Scientist: The site on this tetratricopeptide repeat protein from Acaryochloridaceae poses a problem of mixed chemistry: its helices display hydrophobic side chains among amides and charges. How does a 67-residue minibinder cover the first kind while satisfying the others?

The target is: MTEKAILDLLYQQGLELTQAGHYQEALERFRQLTSLNQDDSSGWNGQGTTLAALGNLEEALTAFDHVIRLSPTDRCAWNNRGCVLRGLKRYQEAIQSFDRAIELSPGYEAALENRQDVVDQMK

The starting binder is: MKFTEEDAREMFRFMQRFNEMSEELIEKLREESEDDEDVEEAAKLLREASDKLSSFLLRLFIALKAQ

Modelled complex:
């Protein structure tokens, strides 16, 4: 079985386990994926989302920083980082992350709305 | 009514299905119509919709744990 086929299988298993609410098992699959290929941004993104569902926001932040390391122009990774920072109540850092997402894509509605929500929470 | 973890999982399943169908449709249209501006604009809009759904889901998962 090729490395690509193994990575695809692990990714699909992670998604299926997430859909079933088996978040710890999903996390293990995404970790196996990045263990085999540390440059697979989908595996790091899966870890970030799964860790957030588990409530492990500091670890989710680290996972999304890996996505940004691999793809620094990925507007979605910057938006995800902002969402996690907002959940950690690190509001100024969240705004900075959303601003990066908006700089990369000025019409990015999700990031614009998320930024505004943080500003509203600071009042 | 409270938004539940089951609701978040249903939205996650919807997003995965939306992405699969969007990719299949765009691939088929590109095969039938090379360099079609309408097809490429549709692909862009579908990606933007997917991005918004993904962002919403992440916020929901985080919000459910903050309760």
């Amino acid at each position: 079985m090729t490395e690509k086929a193994i990575l695809d299988l692990l990714y699909q298993q992670g998604l299926e386990l997430t859909q079933a609410g088996h978040y710890q098992e999903a996390l293990e699959r995404f970790r196996q994926l990045t263990s085999l290929n540390q440059d697979d941004s989908s595996g790091w993104n899966g870890q970030g989302t799964t860790l957030a569902a588990l409530g492990n926001l500091e670890e989710a932040l680290t996972a999304f920083d890996h996505v940004i390391r691999l793809s620094p122009t990925d507007r979605c990774a910057w938006n995800n980082r902002g969402c996690v920072l907002r959940g950690l109540k690190r509001y100024q850092e969240a705004i900075q992350s959303f601003d990066r997402a908006i700089e990369l894509s000025p019409g990015y509605e999700a990031a614009l709305e998320n930024r505004q929500d943080v500003v509203d929470q600071m009042k | 009514m409270k938004f539940t973890e089951e609701d978040a999982r249903e939205m996650f399943r919807f997003m995965q299905r939306f992405n699969e169908m969007s990719e299949e449709l765009i691939e088929k249209l590109r095969e039938e119509s090379e360099d079609d501006e309408d097809v490429e604009e549709a692909a862009k809009l579908l990606r933007e919709a997917s991005d918004k759904l993904s962002s919403f889901l992440l916020r929901l998962f985080i919000a459910l744990k903050a309760q």

Colleague: Nothing here is measured in a lab; structures and outcomes alike are computed predictions. The binder's first helix lies against target Leu15, Thr18, Gln19 and Tyr23. Its second crosses target Leu57, Phe64, Cys83 and Val84, with target Arg75, Asn79 and Asn114 nearby.

Scientist: In the binder's first helix, Phe12 rests on target Leu15, Thr18 and Gln19, Arg13 hydrogen-bonds to the Gln19 backbone, and Gln16 touches Leu15. What does Phe12Tyr/Arg13Lys/Gln16Thr do?

Colleague: The modelled interface improves, making this the best design so far. Tyr12 keeps the same neighbours, Lys13 touches target Gln19 without the backbone bond, and Thr16 hydrogen-bonds to Gln19 while still touching Leu15. Binder Lys52 loses its salt bridge to target Glu113. The new hydrogen bond may help, but no change is isolated.

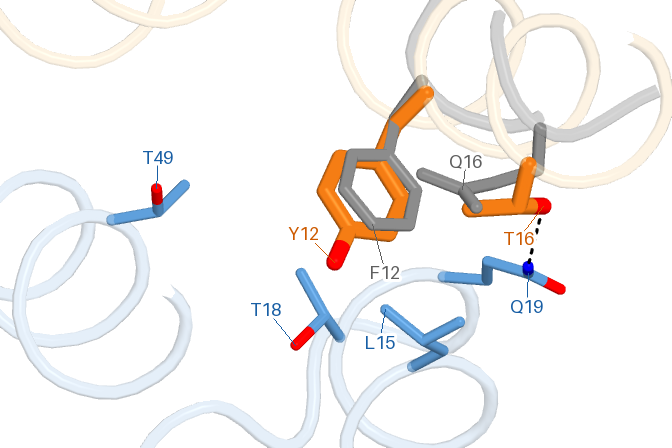
Phe12Tyr and Gln16Thr beside target Leu15, Thr18, Gln19 and Thr49, with old side chains gray, new ones orange and target residues blue. Here and below, any dashes link polar atoms that lie close in one sampled model; the text counts only contacts that most of the models share.

Scientist: Glu48, in the binder's second helix, only grazes target Arg75. What about Glu48Asp?

Colleague: Predicted binding is essentially unchanged, so Glu48 stays. Asp48 forms a salt bridge with Arg75, while binder Arg59 loses one with target Asp117. The two effects may cancel.

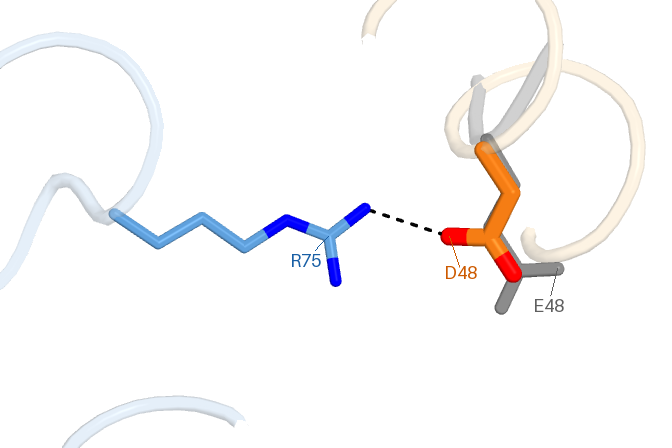
Glu48Asp beside target Arg75.

Scientist: Binder Glu5 hydrogen-bonds to target Tyr23, Arg9 to the target's Gln19 backbone, and Phe61 sits on target Ala53. How does Glu5Arg/Arg9Ile/Phe61Val fare?

Colleague: It is a far poorer predicted binder, with no reliable placement on the target. Reversing a charge, removing a hydrogen-bond donor and shrinking a hydrophobic side chain could each contribute.

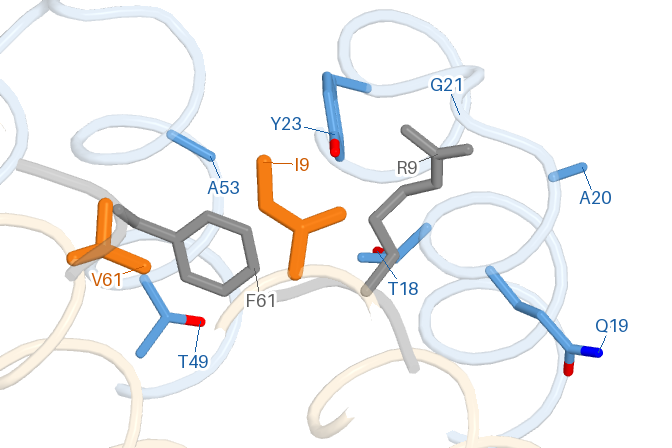
Arg9Ile and Phe61Val with target Gln19, Tyr23, Thr49 and Ala53.

Scientist: Binder Arg59 lies against target Cys83, hydrogen-bonds to Asn114 and pairs with Asp117. What happens with Arg59Lys?

Colleague: The modelled interface deteriorates sharply, and the binder's position becomes uncertain. Lysine keeps the charge, so arginine's reach or its broad guanidinium group probably matters.

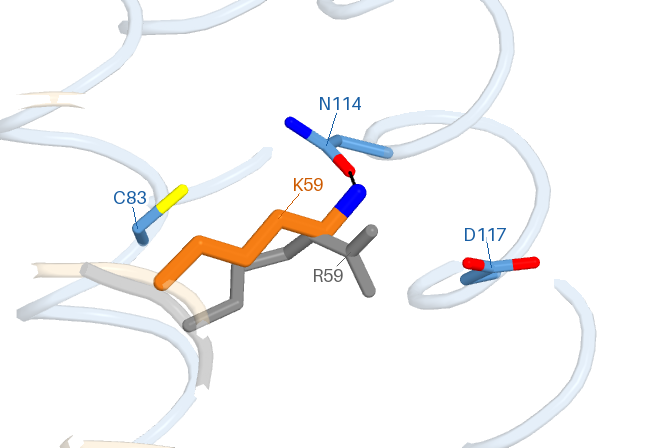
Arg59Lys near target Cys83, Asn114 and Asp117.

Scientist: Take Arg9Ile/Glu20Asn/Asp51Met/Ile62Glu. Arg9 bonds to target Gln19, Glu20 brushes target Gln12, Asp51 pairs with target Arg75 and touches Cys76, and Ile62 meets target Leu57 and Val84.

Colleague: Predicted binding is much poorer, and no dependable arrangement emerges. Losing a salt bridge and putting a carboxylate against hydrophobic residues are both plausible causes.

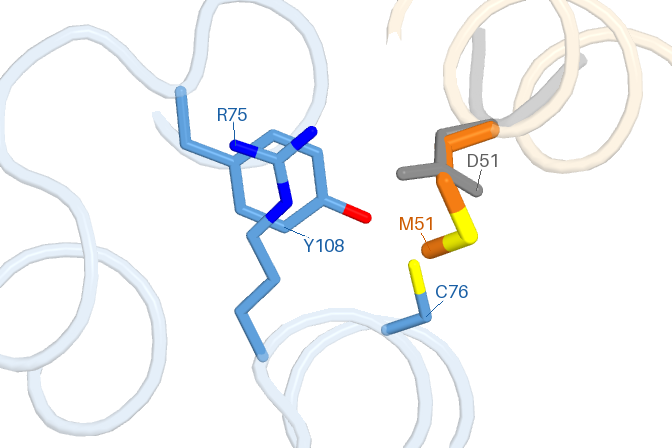
Asp51Met, laid onto the earlier design's pose, near target Arg75, Cys76 and Tyr108.

Scientist: And Arg9Lys/Glu20Tyr/Lys52Arg/Lys65Arg? Arg9 and Glu20 sit as before, Lys52 pairs with target Glu109, and Lys65 rests on target Leu54 and Gly55.

Colleague: This variant is a far poorer predicted binder, without a trustworthy pose. Three changes preserve charge, so shape may matter, or the bulky tyrosine may be responsible.

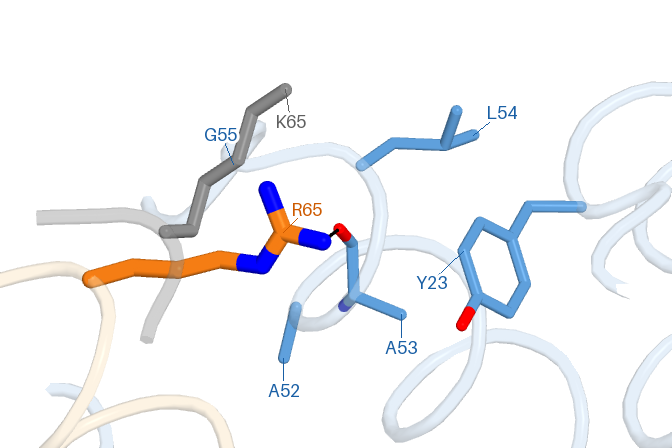
Lys65Arg near target Ala53, Leu54 and Gly55.

Scientist: Ala66, near the end of the binder's second helix, has no consistent contact with the target. What does Ala66Gln do?

Colleague: It gives a better predicted binder and is carried forward. Gln66 hydrogen-bonds to the backbone of target Gly87. Its longer, amide-tipped side chain apparently reaches a partner that alanine cannot.

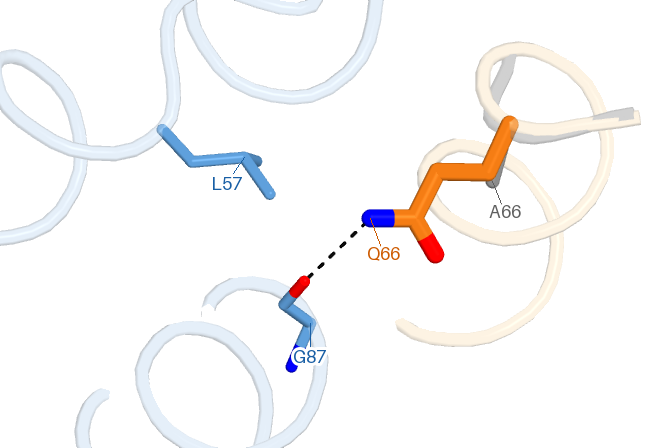
Ala66Gln with target Leu57 and Gly87.

Scientist: With Gln66 in place, binder Arg59 touches target Cys83 and bonds to Asn114. How does Arg59Lys fare here?

Colleague: The modelled interface deteriorates, though less severely than before. Lys59 retains both the Cys83 contact and the Asn114 hydrogen bond, so the contacts do not explain the preference for arginine.

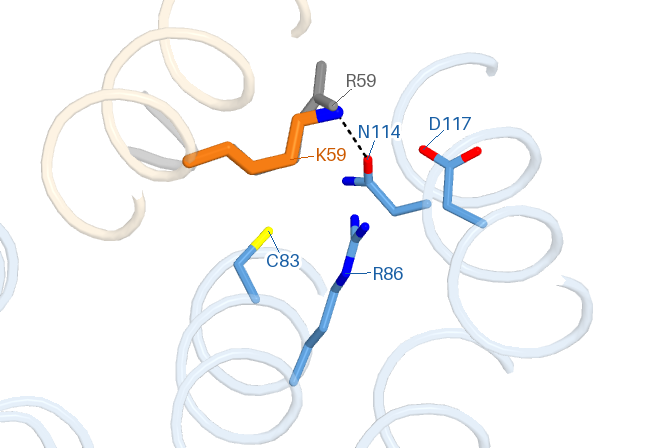
Arg59Lys among target Cys83, Arg86, Asn114 and Asp117.

Scientist: What about Gln66Val, at the residue that bonds to the target's Gly87 backbone?

Colleague: Predicted binding falls steeply, and the binder has no settled position. Valine's side chain cannot make that bond, but neither could alanine's, so its branched shape, less suited to a helix, may add a cost.

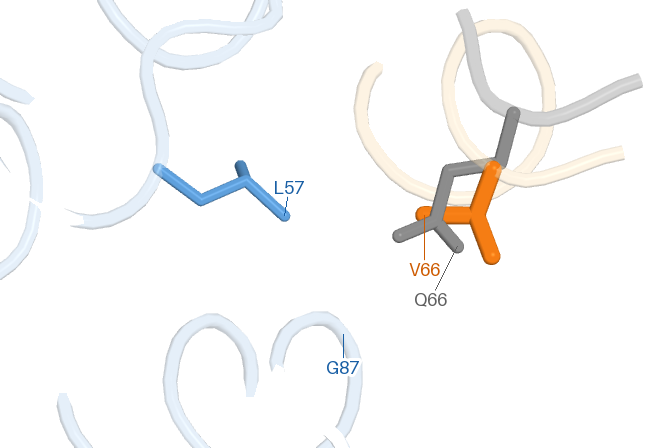
Gln66Val with target Leu57 and Gly87.

Scientist: Consider Arg9Asn/Leu58Phe/Arg59Lys/Lys65Arg. Arg9 now only skims the target around Gln19, while Leu58 nestles against target Phe64, Asn80 and Cys83. Arg59 meets target Cys83 and Asn114, and Lys65 target Leu54 and Gly55.

Colleague: The modelled interface deteriorates greatly, leaving no contacts to trust. Arg59Lys is already unfavorable alone, and phenylalanine might crowd the space that leucine fills.

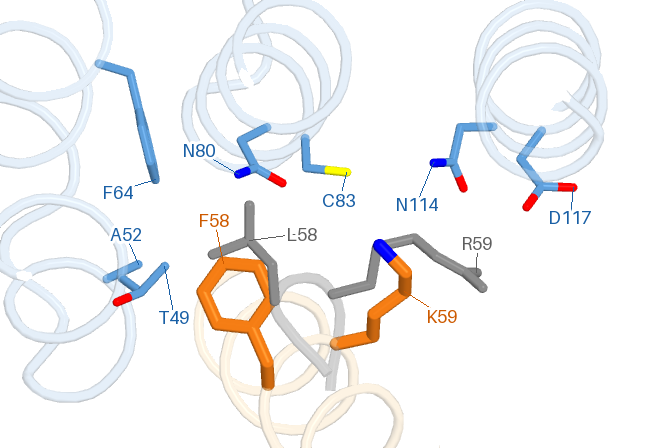
Leu58Phe and Arg59Lys near target Phe64, Asn80, Cys83 and Asn114.

Scientist: Glu5Pro/Arg9His/Leu58Val changes the partner of target Tyr23, the loosely engaged Arg9, and the leucine against target Phe64. What follows?

Colleague: A much poorer predicted binder, which cannot be placed reliably. Proline cannot supply glutamate's hydrogen bond, and valine has less reach than leucine. Either could matter.

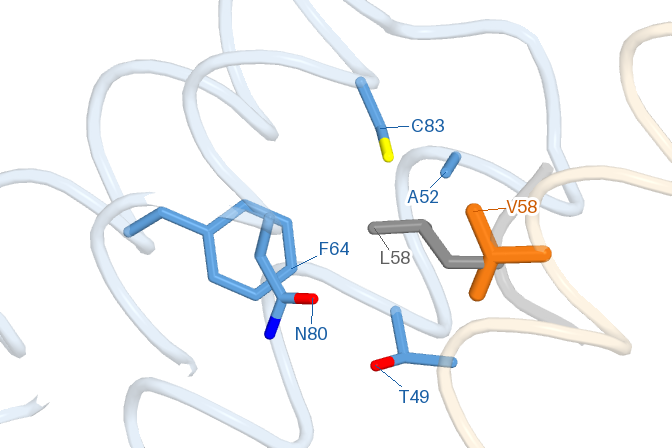
Leu58Val, laid onto the earlier design's pose, near target Phe64, Asn80 and Cys83.

Scientist: What of Tyr12Leu/Lys13Pro/Lys52Gln/Arg59Gln? Tyr12 covers target Leu15, Thr18 and Gln19, Lys13 touches Gln19, Lys52 pairs with target Glu109, and Arg59 bonds to target Asn114.

Colleague: Predicted binding is far weaker, with no clear docking arrangement. Proline probably disrupts the first helix, although the variant also gives up an aromatic ring and two charges on the second helix.

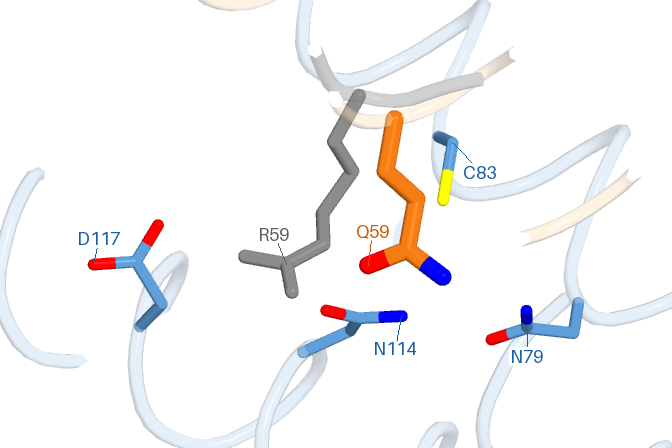
Arg59Gln near target Asn79, Cys83, Asn114 and Asp117.

Scientist: Binder Asp51, Arg59 and Gln66 make polar links to target Arg75, Asn114 and Gly87, respectively. How does Asp51Gly/Arg59Leu/Gln66Asn do?

Colleague: The modelled interface deteriorates badly, and its geometry is uncertain. Glycine and leucine cannot make those side-chain links, and asparagine may fall short of Gly87. Their separate costs are unknown.

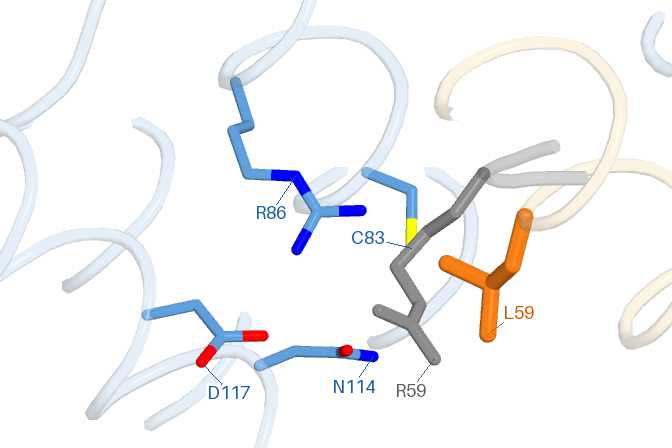
Arg59Leu among target Cys83, Arg86, Asn114 and Asp117.

Scientist: Binder Lys13 leans on target Gln19. What does Lys13Phe do?

Colleague: It makes a poorer predicted binder. Phe13 still touches Gln19, but binder Thr16 loses its hydrogen bond there, and binder Phe61 loses contact with target Tyr23. The ring may shift how the helices sit.

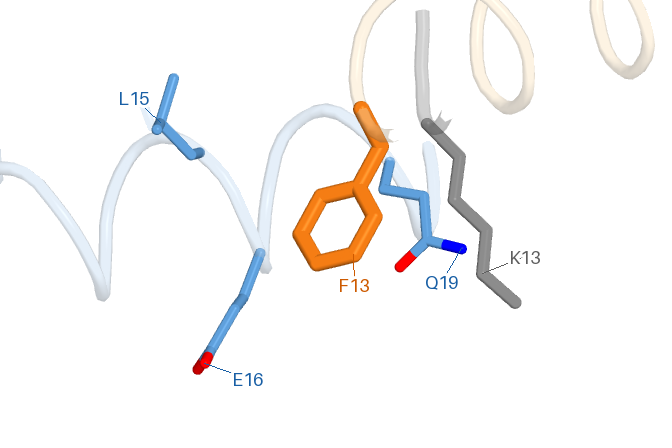
Lys13Phe beside target Leu15, Glu16 and Gln19.

Scientist: Binder Glu5 both touches target Tyr23 and hydrogen-bonds to it. And Glu5Met?

Colleague: The modelled interface deteriorates. Met5 keeps the touch without the bond, and binder Phe61 again parts from Tyr23. This suggests the tyrosine favors a hydrogen-bond acceptor over hydrophobic contact alone.

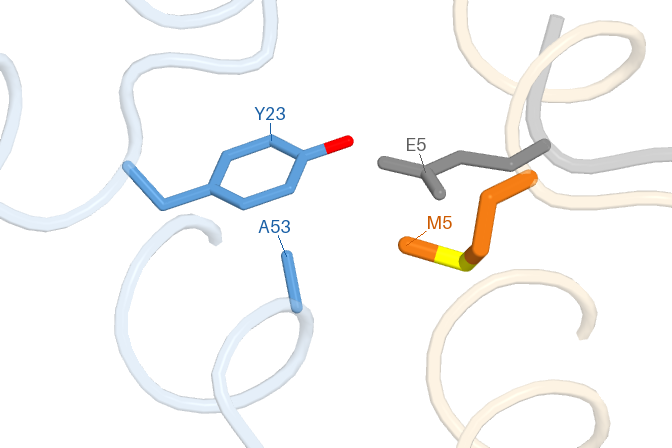
Glu5Met with target Tyr23 and Ala53.

Scientist: How about Leu58Phe/Arg59Tyr/Lys65Pro? Leu58 and Arg59 share target Cys83, and Lys65 lies over target Leu54 and Gly55.

Colleague: Expected binding drops a long way, and no convincing pose remains. Two neighbouring rings may be too bulky here, and proline may distort the end of the helix.

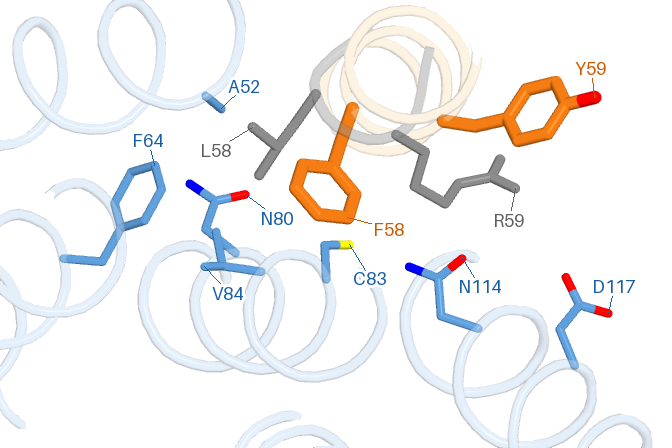
Leu58Phe and Arg59Tyr, laid onto the earlier design's pose, near target Phe64, Cys83 and Asn114.

Scientist: Binder Ile62 fits against target Ala52, Leu57 and Val84, while Arg59 and Gln66 bond to target Asn114 and Gly87. What comes of Arg59Gln/Ile62Arg/Gln66Tyr?

Colleague: It is a far poorer predicted binder, of uncertain placement. A charge at position 62 probably suits that hydrophobic patch badly, but the other two positions are also sensitive to single changes.

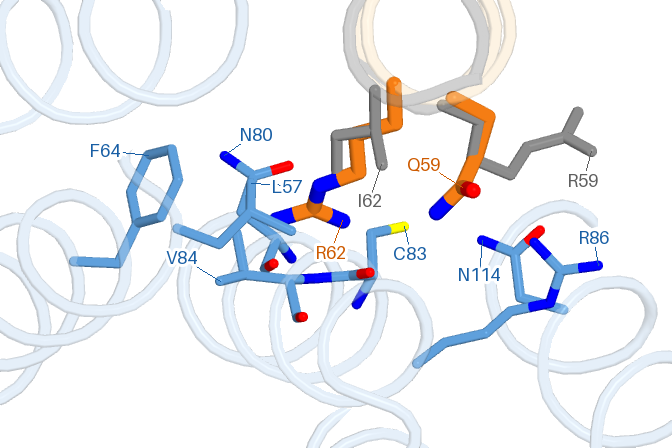
Ile62Arg and Arg59Gln, laid onto the earlier design's pose, near target Leu57, Cys83, Val84 and Asn114.

Scientist: In Arg9Lys/Arg47Met/Leu58Gly/Arg59His, Arg9 and Arg47 start with only glancing contacts, around target Gln19 and Cys76. Leu58 rests on target Phe64, and Arg59 on target Cys83. What is the result?

Colleague: The modelled interface deteriorates severely, with no dependable contacts. Glycine removes leucine's packing and tends to loosen a helix, a likely cost alongside replacing Arg59.

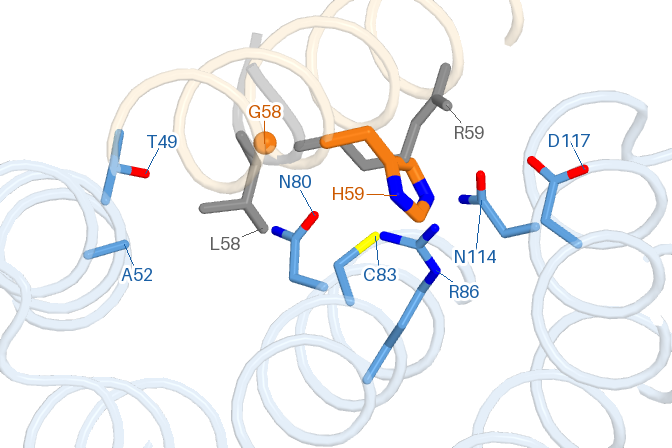
Arg59His and Leu58Gly, laid onto the earlier design's pose, near target Asn80, Cys83 and Asn114.

Scientist: And Glu20Gln/Glu32Lys/Glu48Asp/Ser55Asp? Glu20 and Glu32 have no regular target partner, Glu48 grazes target Arg75, and Ser55 hydrogen-bonds to target Asn79 and Asn114.

Colleague: This variant is a better predicted binder, and all four changes are kept. Asp48 pairs with Arg75, while Asp55 keeps both hydrogen bonds and also touches target Ala110. Gln20 and Lys32 remain unengaged. Binder Tyr12 gains contact with target Thr49, and Lys65 with target Ala53, but Lys52 loses its bridge to target Glu109, and Arg59 its bond to target Asn114. Since Glu48Asp alone made little difference earlier, Asp55 is a plausible contributor, its carboxylate suiting the two amides, though nothing isolates it.

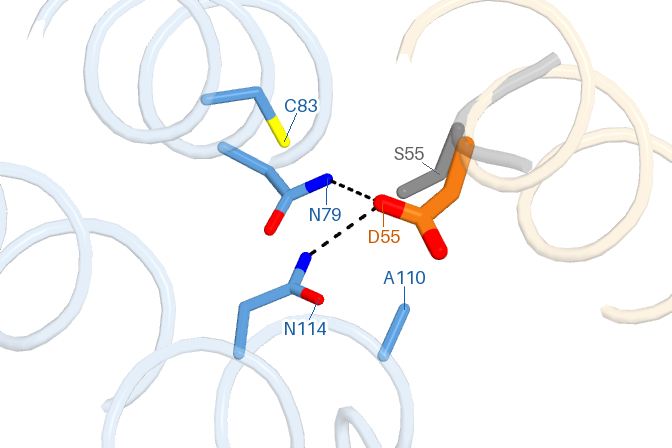
Ser55Asp with target Asn79, Cys83, Ala110 and Asn114.

Scientist: Which design is best overall?

Colleague: That one, a far better predicted binder than the start, with a confidently modelled interface. It carries Phe12Tyr/Arg13Lys/Gln16Thr, Ala66Gln and Glu20Gln/Glu32Lys/Glu48Asp/Ser55Asp.

Its sequence is: MKFTEEDAREMYKFMTRFNQMSEELIEKLREKSEDDEDVEEAAKLLRDASDKLSDFLLRLFIALKQQ

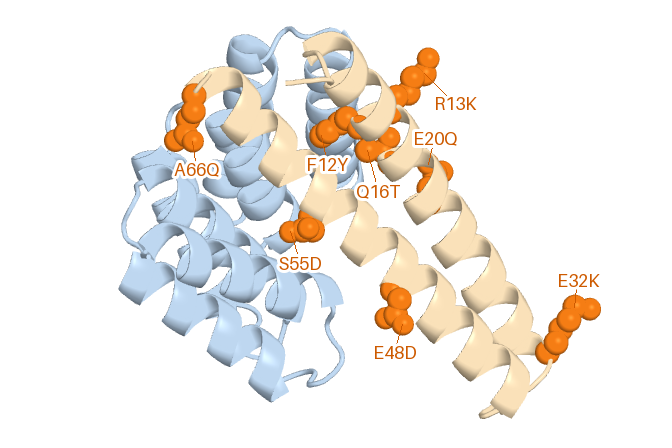
The whole final complex, with the target pale blue, the binder pale orange and side chains that differ from the start as orange spheres.

Scientist: So what does this target want from a binder?

Colleague: The predictions favor a hydrophobic centre with well-matched polar residues around it. Binder Leu58, Phe61 and Ile62 cover the patch that includes target Ala53, Leu57, Phe64, Cys83 and Val84. Beside them, aspartates at binder positions 48 and 51 meet target Arg75, and one at 55 meets target Asn79 and Asn114. On the first helix, aromatic Tyr12 and small, polar Thr16 fit against target Leu15 and Gln19. Support for these comes from contacts and combined changes.

Single changes give firmer guidance: glutamate at binder position 5 for target Tyr23, lysine rather than phenylalanine at 13, arginine rather than lysine at 59, and glutamine at 66 to reach the target's Gly87 backbone. The predictions argue against swapping the hydrogen-bonding side chains at 5 and 66 for hydrophobic ones. Less directly, they argue against resizing Leu58, placing a charge at 62, or putting proline or glycine into the contacting helices.